The target is a transglycosylase SLT domain-containing protein from the Parcubacteria group.

Target sequence: MKVVEITSVASVEEAIAAEAKAEGVSPTLAKSIAFCESTNRQYIANGQVLRGKKNPADVGLFQINEKYHLEKSRELGFDIYTSEGNIGYAMWLLKNEGSRHWNPSRRCWQA

Starting nanobody, numbered sequentially along the chain: EVQVVESGGGLVQPGGSLRLSCAASGFSFSTGYVRVGWYRQAPGNQHERVAIISSKGITTYPDSVKGRFTISRDNAKNTGYLQMNSLKSEDTAVYYCATTRLGPDLIIKEYWGQGTQVTVSS

Modelled complex:
Amino acid sequence: MKVVEITSVASVEEAIAAEAKAEGVSPTLAKSIAFCESTNRQYIANGQVLRGKKNPADVGLFQINEKYHLEKSRELGFDIYTSEGNIGYAMWLLKNEGSRHWNPSRRCWQA
Amino acid sequence: EVQVVESGGGLVQPGGSLRLSCAASGFSFSTGYVRVGWYRQAPGNQHERVAIISSKGITTYPDSVKGRFTISRDNAKNTGYLQMNSLKSEDTAVYYCATTRLGPDLIIKEYWGQGTQVTVSS
Repeated sequence: MKVVEITSVASVEEAIAAEAKAEGVSPTLAKSIAFCESTNRQYIANGQVLRGKKNPADVGLFQINEKYHLEKSRELGFDIYTSEGNIGYAMWLLKNEGSRHWNPSRRCWQA
Repeated sequence: EVQVVESGGGLVQPGGSLRLSCAASGFSFSTGYVRVGWYRQAPGNQHERVAIISSKGITTYPDSVKGRFTISRDNAKNTGYLQMNSLKSEDTAVYYCATTRLGPDLIIKEYWGQGTQVTVSS
């Protein structure tokens, strides 16, 4: 019996919205945070992962701090150095711990 | 070869229960960011989402089934389940299992089974 397979390529915003919906968190909030934290960028021009200017331990789309989050993200099966893993772990954080991890940028995403 | 096969449908009286299964092969529920969803379609209607379970076990239901339907997954068996209790005639539909994986470079792969008929009738 033949399965129906659908393959598509998501934009960063589409992927964030889909993952937020699946986790039961606000897609609007999640998209706002990613825009404010990284302008929707996981990588810089040379292909290396985007890191924070003030804190180089902040990684990727949601500026997830690897010093505090790397172990937990790996335990949960998310690779924060990839777009899909950064998004996935950020949605888990929003669901389970709320938006407090992004408080320094709150004035940007809570407008 | 990827397969997604639903089973467990049938004819049941109002108030009854059914348990649907979604057996997947050719990929693993344990890899990546795989969601399992159950959808239903009655004649003349669009697909309605009735349950989603995330890769980490977070479940979501529309109001029409909340409290009556329970989605679960067994990653070791590569199988998703939908427990349907307190069935109503309005639940009559073909029920589809769909699996969705967000993969590298934001490639989304969706696999839909062929559906299993659920009929709730006196």

Every structure here, and every verdict on whether binding rises, falls or holds, is computed rather than measured.

Imagine a nanobody that differs from the start only by Ser54 to His and Lys56 to Met in CDR2, and Gly103 to Tyr in CDR3. How does its affinity compare? It is predicted to be lower. Neither design settles into a reliable position on the target, so there are no contacts to explain the difference. The start remains the current lead.

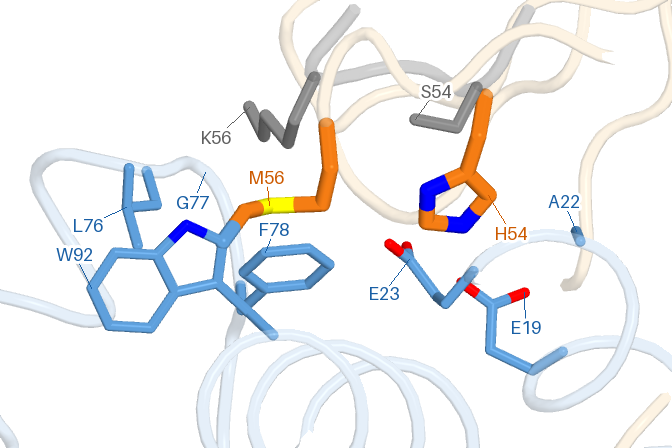
Ser54 to His and Lys56 to Met, with old side chains in gray, new ones in orange, and target residues including Glu23, Phe78 and Trp92 in blue. These views use one predicted model apiece and draw its polar contacts as dashes; the text goes by what most predictions agree on, which may be fewer bonds.

Can you tell how binding shifts, if at all, with Ile58 to Thr in CDR2? It shifts upward in the prediction. With isoleucine the complex could not be placed reliably; now Thr58 hydrogen-bonds to the target's Glu23 and rests against both Glu23 and Lys95. Threonine keeps a branched shape but adds a hydroxyl, which probably suits these charged neighbors better than pure hydrocarbon does. This variant becomes the current lead.

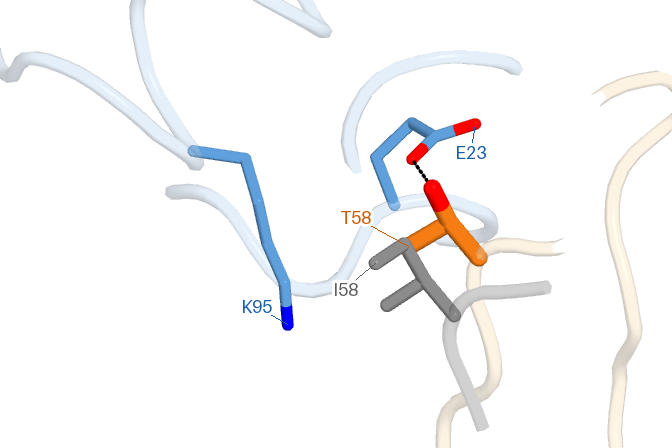
Ile58 to Thr, with the target's Glu23 and Lys95.

Relative to the current lead, should Ile108 to Met in CDR3 raise or lower binding? Neither; predicted binding stays about the same. Both residues form a backbone-to-backbone hydrogen bond with the target's Ser8 and lie against its Ala10. Elsewhere, the binder's Lys56 loses touch with the target's Gly77, at no evident cost. Ile108 stays.

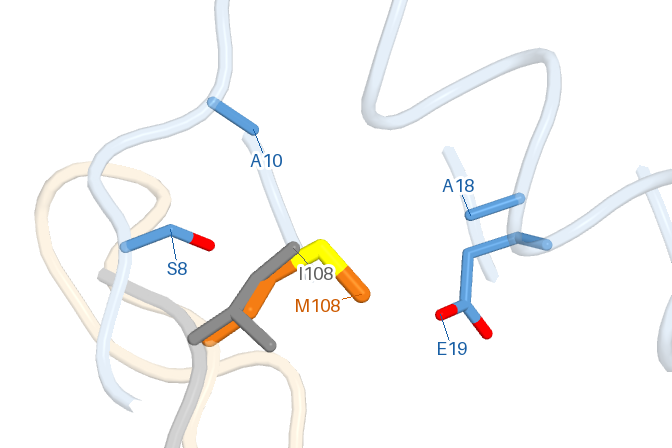
Ile108 to Met, with target residues including Ser8 and Ala10.

Would you expect Leu106 to Asp, Ile108 to Val and Lys109 to Ser, all in CDR3, to loosen the binder's hold? Yes, the modelled hold loosens greatly, and no dependable complex remains. In the current lead, Leu106 nestles among the target's Ala10, Val12, Ala15 and Ser83, Ile108 lies against Ala10, and Lys109 makes a salt bridge to the target's Glu5 and a hydrogen bond to its Thr7. Putting a charge in a largely nonpolar patch and removing a salt bridge could both hurt, but this step cannot apportion the blame. None of the mutations is kept.

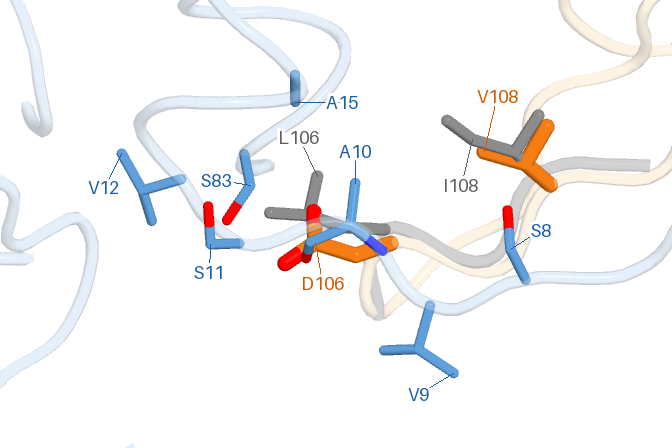
Leu106 to Asp and Ile108 to Val, laid onto the earlier design's pose, with target residues including Ala10, Val12, Ala15 and Ser83.

Suppose the only difference is Ile107 to Leu in CDR3. How does affinity compare? The computed affinity is roughly unchanged. Either side chain only grazes the target's Thr7, Ser8 and Val9, so its exact shape probably matters little. The binder's Lys109 loses its hydrogen bond to Thr7 without a clear penalty, and the current lead stands.

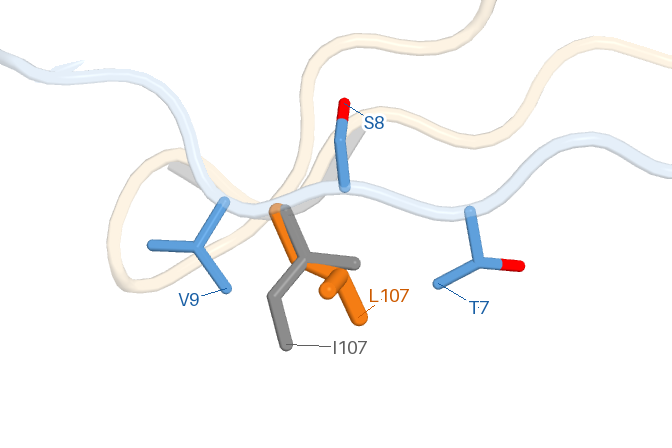
Ile107 to Leu, with the target's Thr7, Ser8 and Val9.

Which way, if any, does binding shift with Lys56 to Gln in CDR2? Predicted binding shifts sharply upward. Lysine lay along the target's Leu76, Gly77 and Phe78, hydrogen-bonding to the backbone of Leu76. Glutamine instead sits against the target's Glu23, Phe78 and Trp92 and hydrogen-bonds to the backbone of Gly88, while its own backbone bonds to Glu23. The binder's Thr58 also gains a hydrogen bond to the target's Lys95. A shorter, uncharged side chain plausibly fits better beside these aromatic rings and helps the loop settle. Gln56 joins Thr58 in the current lead.

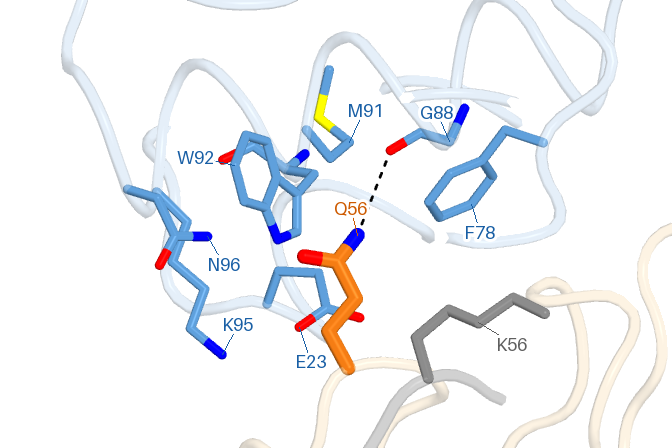
Lys56 to Gln, with target residues including Glu23, Phe78, Gly88 and Trp92.

Would Tyr33 to Phe, Ser55 to His and Gly103 to His, one in each CDR, raise or lower binding? Lower it, the prediction says. Phe33 still meets the target's Phe78 and Glu84, but loses tyrosine's contact with Gly85 and its hydrogen bond to the backbone of Asp79. His55 leans on the target's Phe78 where serine only brushed Glu23, and position 103 still hardly reaches the target. The binder's Gln56 also loses its bond to the target's Gly88. The missing hydrogen bonds may explain the decline, though no mutation is tested alone, and the set is dropped.

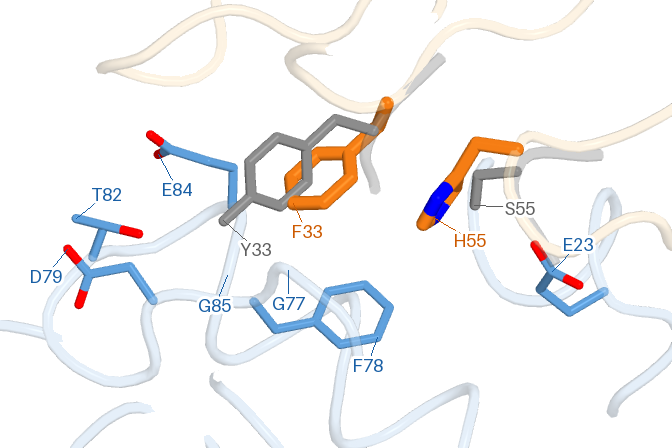
Tyr33 to Phe and Ser55 to His, with target residues including Glu23, Phe78, Asp79 and Glu84.

Does Ile108 to Leu in CDR3 loosen the hold? Yes, it is predicted to. Leucine keeps both the backbone bond to the target's Ser8 and the contact with Ala10, so the contacts do not explain the loss. Isoleucine's branching near the backbone suits an extended strand, but that is an incomplete answer, since methionine lacks it and was tolerated in an earlier lead. Ile108 is retained.

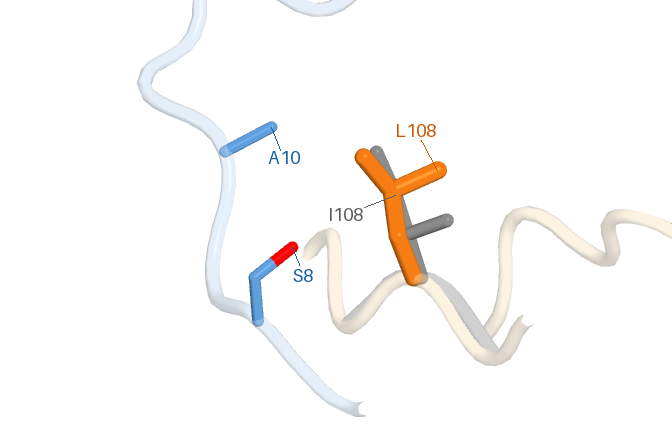
Ile108 to Leu, with the target's Ser8 and Ala10.

Picture the current lead with just Arg35 to Gly in CDR1. Is its affinity higher, lower or comparable? The modelled affinity is lower. Arginine forms a salt bridge with the target's Glu19, whereas glycine has no side chain and makes no lasting contact. Losing that charge pair is the likeliest cause, and Arg35 stays.

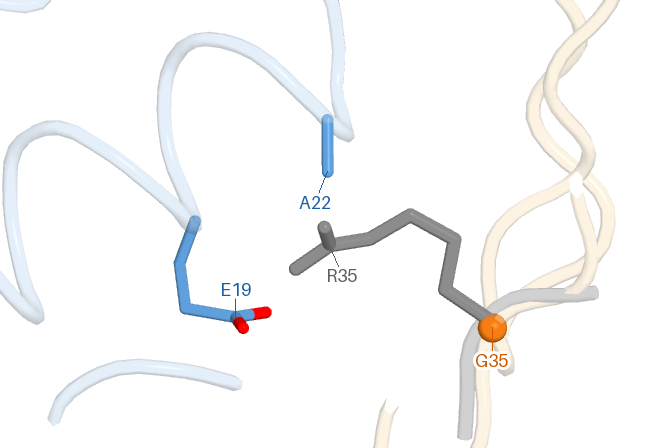
Arg35 to Gly, with the target's Glu19 and Ala22.

How does binding shift, if at all, with Gly32 to Val in CDR1 plus Pro104 to Ile and Glu110 to Tyr in CDR3? It is computed to fall steeply, and the binder can no longer be placed with confidence. Beforehand, Gly32 has no consistent contact, Pro104 skims the target's Glu84, and Glu110 pairs backbone to backbone with the target's Ile6. These contacts hardly account for so large a loss; the bulkier side chains may disturb the shapes of the loops. The current lead is unchanged.

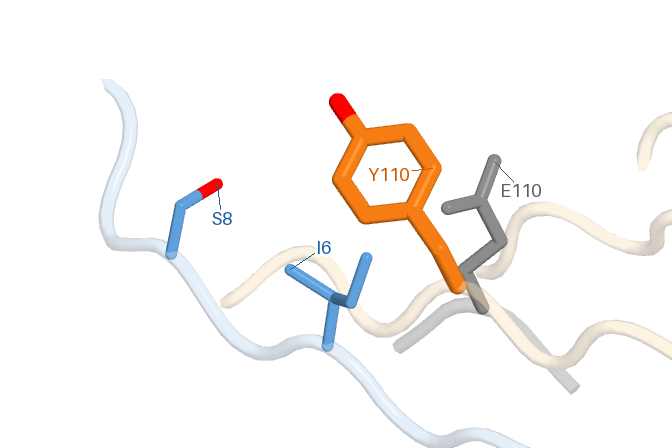
Glu110 to Tyr, with the target's Ile6 and Ser8.

Should Tyr33 to Arg and Arg35 to Tyr in CDR1, together with Ser54 to Asp in CDR2, raise or lower binding? They are predicted to lower it greatly, leaving no trustworthy arrangement of the complex. All of the original residues engage the target: Tyr33 around its Phe78 and Glu84, Arg35 at its Glu19, and Ser54 at its Ala22 and Glu23. Aspartate would put a negative charge where serine hydrogen-bonds to a glutamate, and tyrosine cannot replace a salt bridge. Any of the mutations may contribute, and all are discarded.

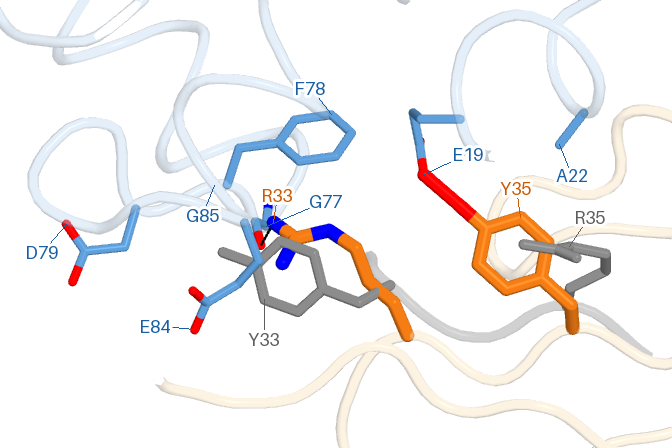
Tyr33 to Arg and Arg35 to Tyr, with target residues including Glu19, Phe78, Asp79 and Glu84.

Would you expect Thr31 to Asn in CDR1 to weaken the grip? No, the predicted grip is about the same. Neither residue stays in contact with the target, so swapping one small polar side chain for another presumably changes little. The mutation is not carried forward.

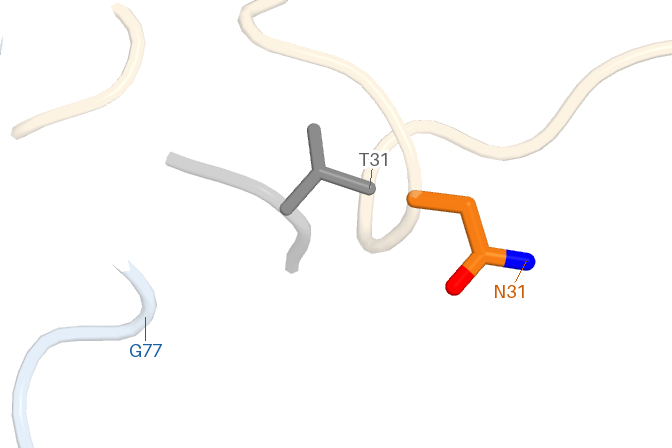
Thr31 to Asn, with the target's Gly77.

Imagine changing only Pro104 to Lys in CDR3. What becomes of the affinity? It is computed to be comparable. You might anticipate a salt bridge with the target's Glu84, but lysine, like proline, makes only glancing contact with it. Placing opposite charges near each other does not ensure that they pair. The current lead keeps Pro104.

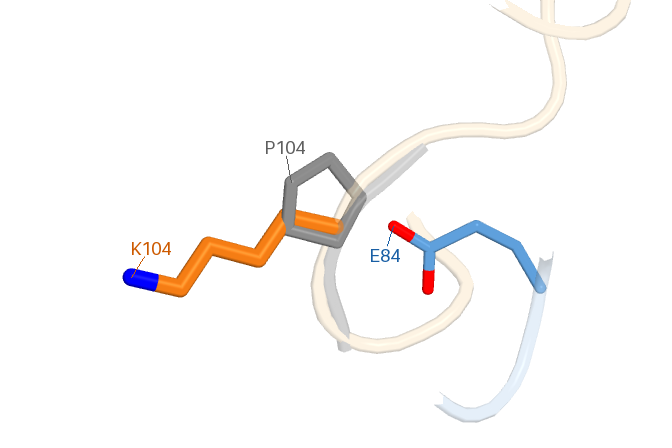
Pro104 to Lys, with the target's Glu84.

Can you say how binding moves with Ser54 to Tyr in CDR2? It moves far downward in the prediction. Tyrosine still touches the target's Ala22 but gives up serine's hydrogen bond to Glu23. The effect spreads along the loop: Gln56 loses its bond to the target's Gly88, and Thr58 its bonds to the target's Glu23 and Lys95. The large ring probably keeps CDR2 from seating closely. Ser54 stays.

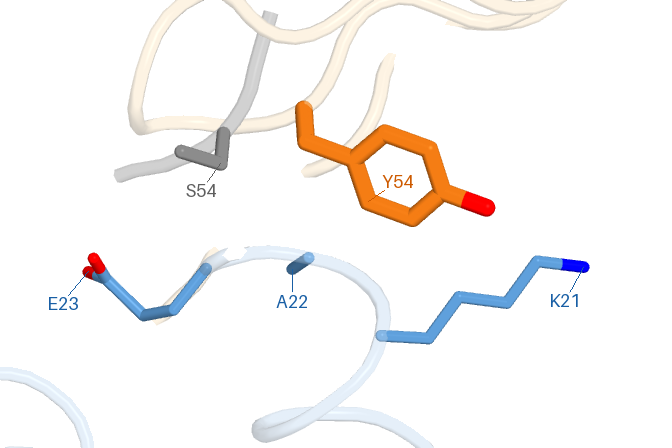
Ser54 to Tyr, with the target's Lys21, Ala22 and Glu23.

Is Gly103 to Pro in CDR3 likely to raise binding or lower it? Lower it, by a wide predicted margin, with no reliable bound structure left. Glycine scarcely touches the target's Glu84, so lost contact is a poor explanation. Glycine does allow backbone angles that proline's ring forbids, and the loop may need them. The earlier variants with tyrosine or histidine here fit that idea, though they carried other mutations too. Gly103 is kept.

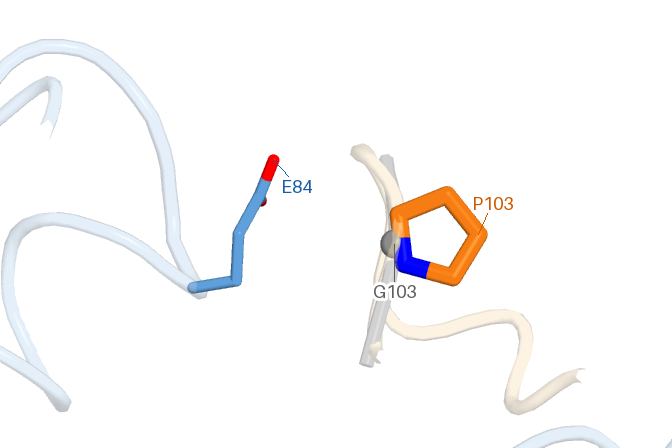
Gly103 to Pro, with the target's Glu84.

Will Leu102 to Phe in CDR3 loosen the hold? Yes, the computed hold is looser. Both side chains press against the target's Ala15, Glu19 and Glu84, so the contacts alone give no reason. Perhaps the flat, rigid ring fits this space less comfortably than leucine. The current lead stands.

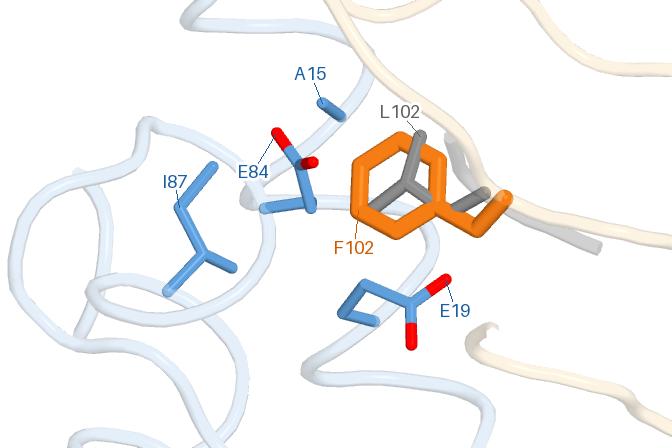
Leu102 to Phe, with the target's Ala15, Glu19, Glu84 and Ile87.

Consider a version that differs only by Leu106 to Phe in CDR3. How does its affinity compare? Its predicted affinity is lower. Phenylalanine keeps the backbone bond to the target's Ala10 and the packing against Ala10, Val12, Ala15 and Ser83, while trading Glu84 for Ile87. The binder's Lys109 even gains contact with the target's Thr7. Nothing here obviously accounts for the loss, though the patch may favor leucine's size and shape. Leu106 remains.

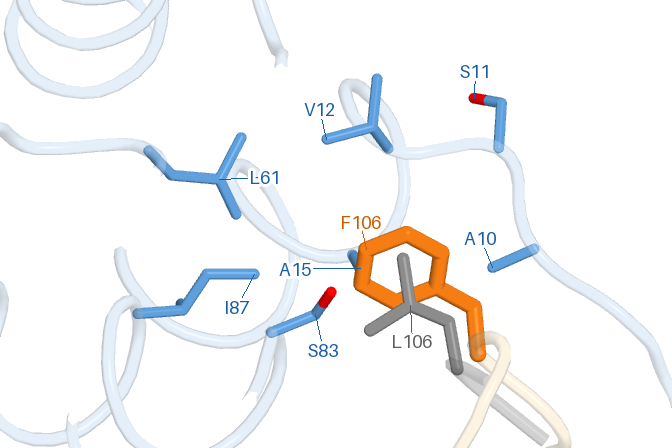
Leu106 to Phe, with target residues including Ala10, Val12, Ala15, Ser83 and Ile87.

What shift, if any, follows from Tyr33 to Leu in CDR1, Gln56 to Leu in CDR2 and Ile107 to Thr in CDR3? Modelled binding shifts upward. Leu33 keeps contact with the target's Phe78 and Glu84, gives up Gly85 and the hydrogen bond to Asp79, and reaches Glu19 and Gly88. Leu56 loses glutamine's bond to the target's Gly88, but keeps its backbone bond to Glu23 and adds Met91 to its packing against Glu23, Phe78 and Trp92. Thr107, like isoleucine, only skims the target's strand, while the binder's Lys109 gains packing against Thr7 there. Better nonpolar fit around the target's Phe78 may outweigh the lost hydrogen bonds, but this step credits no single mutation. All three enter the current lead.

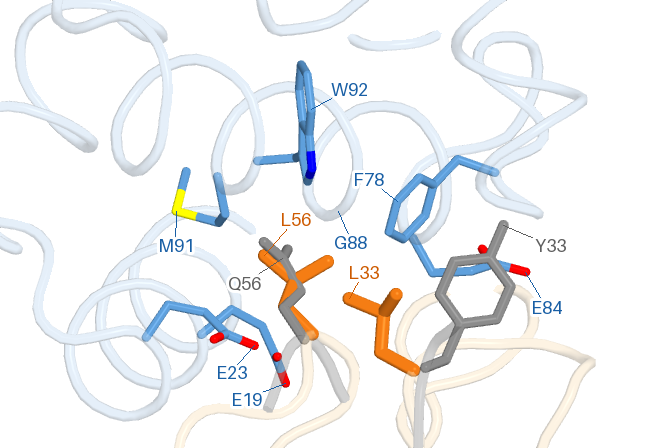
Gln56 to Leu and Tyr33 to Leu, with target residues including Glu19, Phe78, Met91 and Trp92.

Relative to that lead, would Tyr111 to Asn in CDR3 raise or lower binding? Neither; it is expected to leave binding about where it is. Tyrosine lies against the target's Glu5, and asparagine keeps that contact while adding a hydrogen bond to it. Such a bond may gain little because it replaces bonds to water. Tyr111 stays.

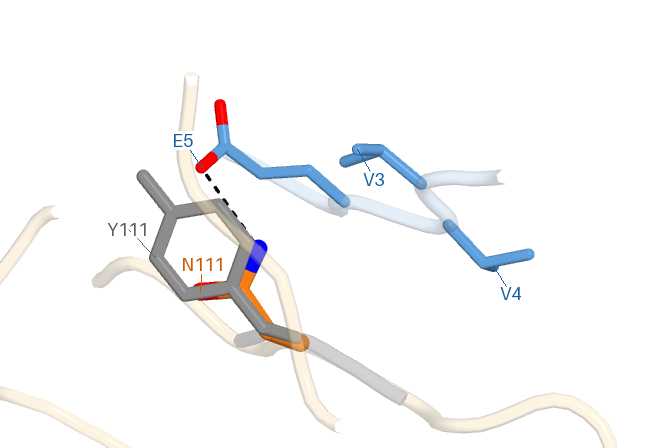
Tyr111 to Asn, with the target's Val3, Val4 and Glu5.

The best design in the series differs from the start by Tyr33 to Leu, Lys56 to Leu, Ile58 to Thr and Ile107 to Thr. It is predicted to bind far better than the start, with a confidently modelled interface.

Its sequence: EVQVVESGGGLVQPGGSLRLSCAASGFSFSTGLVRVGWYRQAPGNQHERVAIISSLGTTTYPDSVKGRFTISRDNAKNTGYLQMNSLKSEDTAVYYCATTRLGPDLTIKEYWGQGTQVTVSS

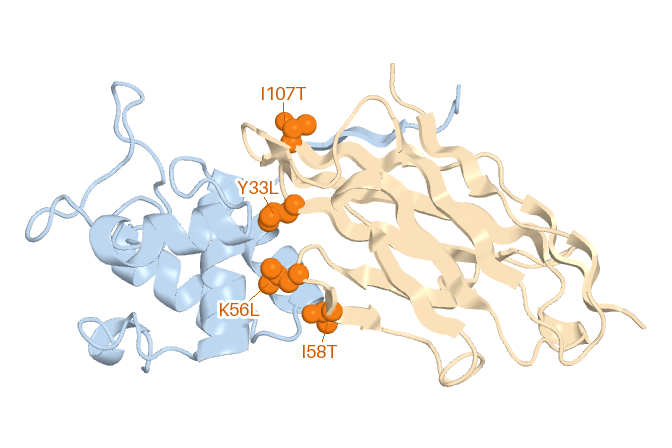
The whole final complex, with the target in pale blue, the binder in pale orange, and side chains that differ from the start as orange spheres.

So what does this target want from a binder? In CDR2, the predictions favor small hydroxyl side chains around the target's Glu23: Ser54, Ser55 and Thr58 all hydrogen-bond to it, and Thr58 also bonds to the target's Lys95. Binder position 56 does well with glutamine or leucine, both uncharged, against the target's Phe78 and Trp92. The best combination has leucine at both 56 and 33, each touching Phe78. The binder's Arg35 is worth keeping, although its salt bridge to the target's Glu19 is seen in an earlier lead and is not among the final design's main contacts.

In CDR3, the predictions favor an extended stretch whose backbone pairs with the target's: binder residues 106, 108 and 110, followed by framework Trp112, bond to Ala10, Ser8, Ile6 and Val4 respectively. Side chains still matter, with leucine preferred to phenylalanine at 102 and 106, isoleucine preferred to leucine at 108, and Lys109 offering a positive charge to the target's Glu5. Binder positions 31, 104, 107 and 111 tolerate the single mutations tried.

The predictions argue most clearly against a bulky ring at binder position 54 and proline in place of Gly103. With less certainty, since these came alongside other mutations, they also argue against a negative charge at 54 or 106.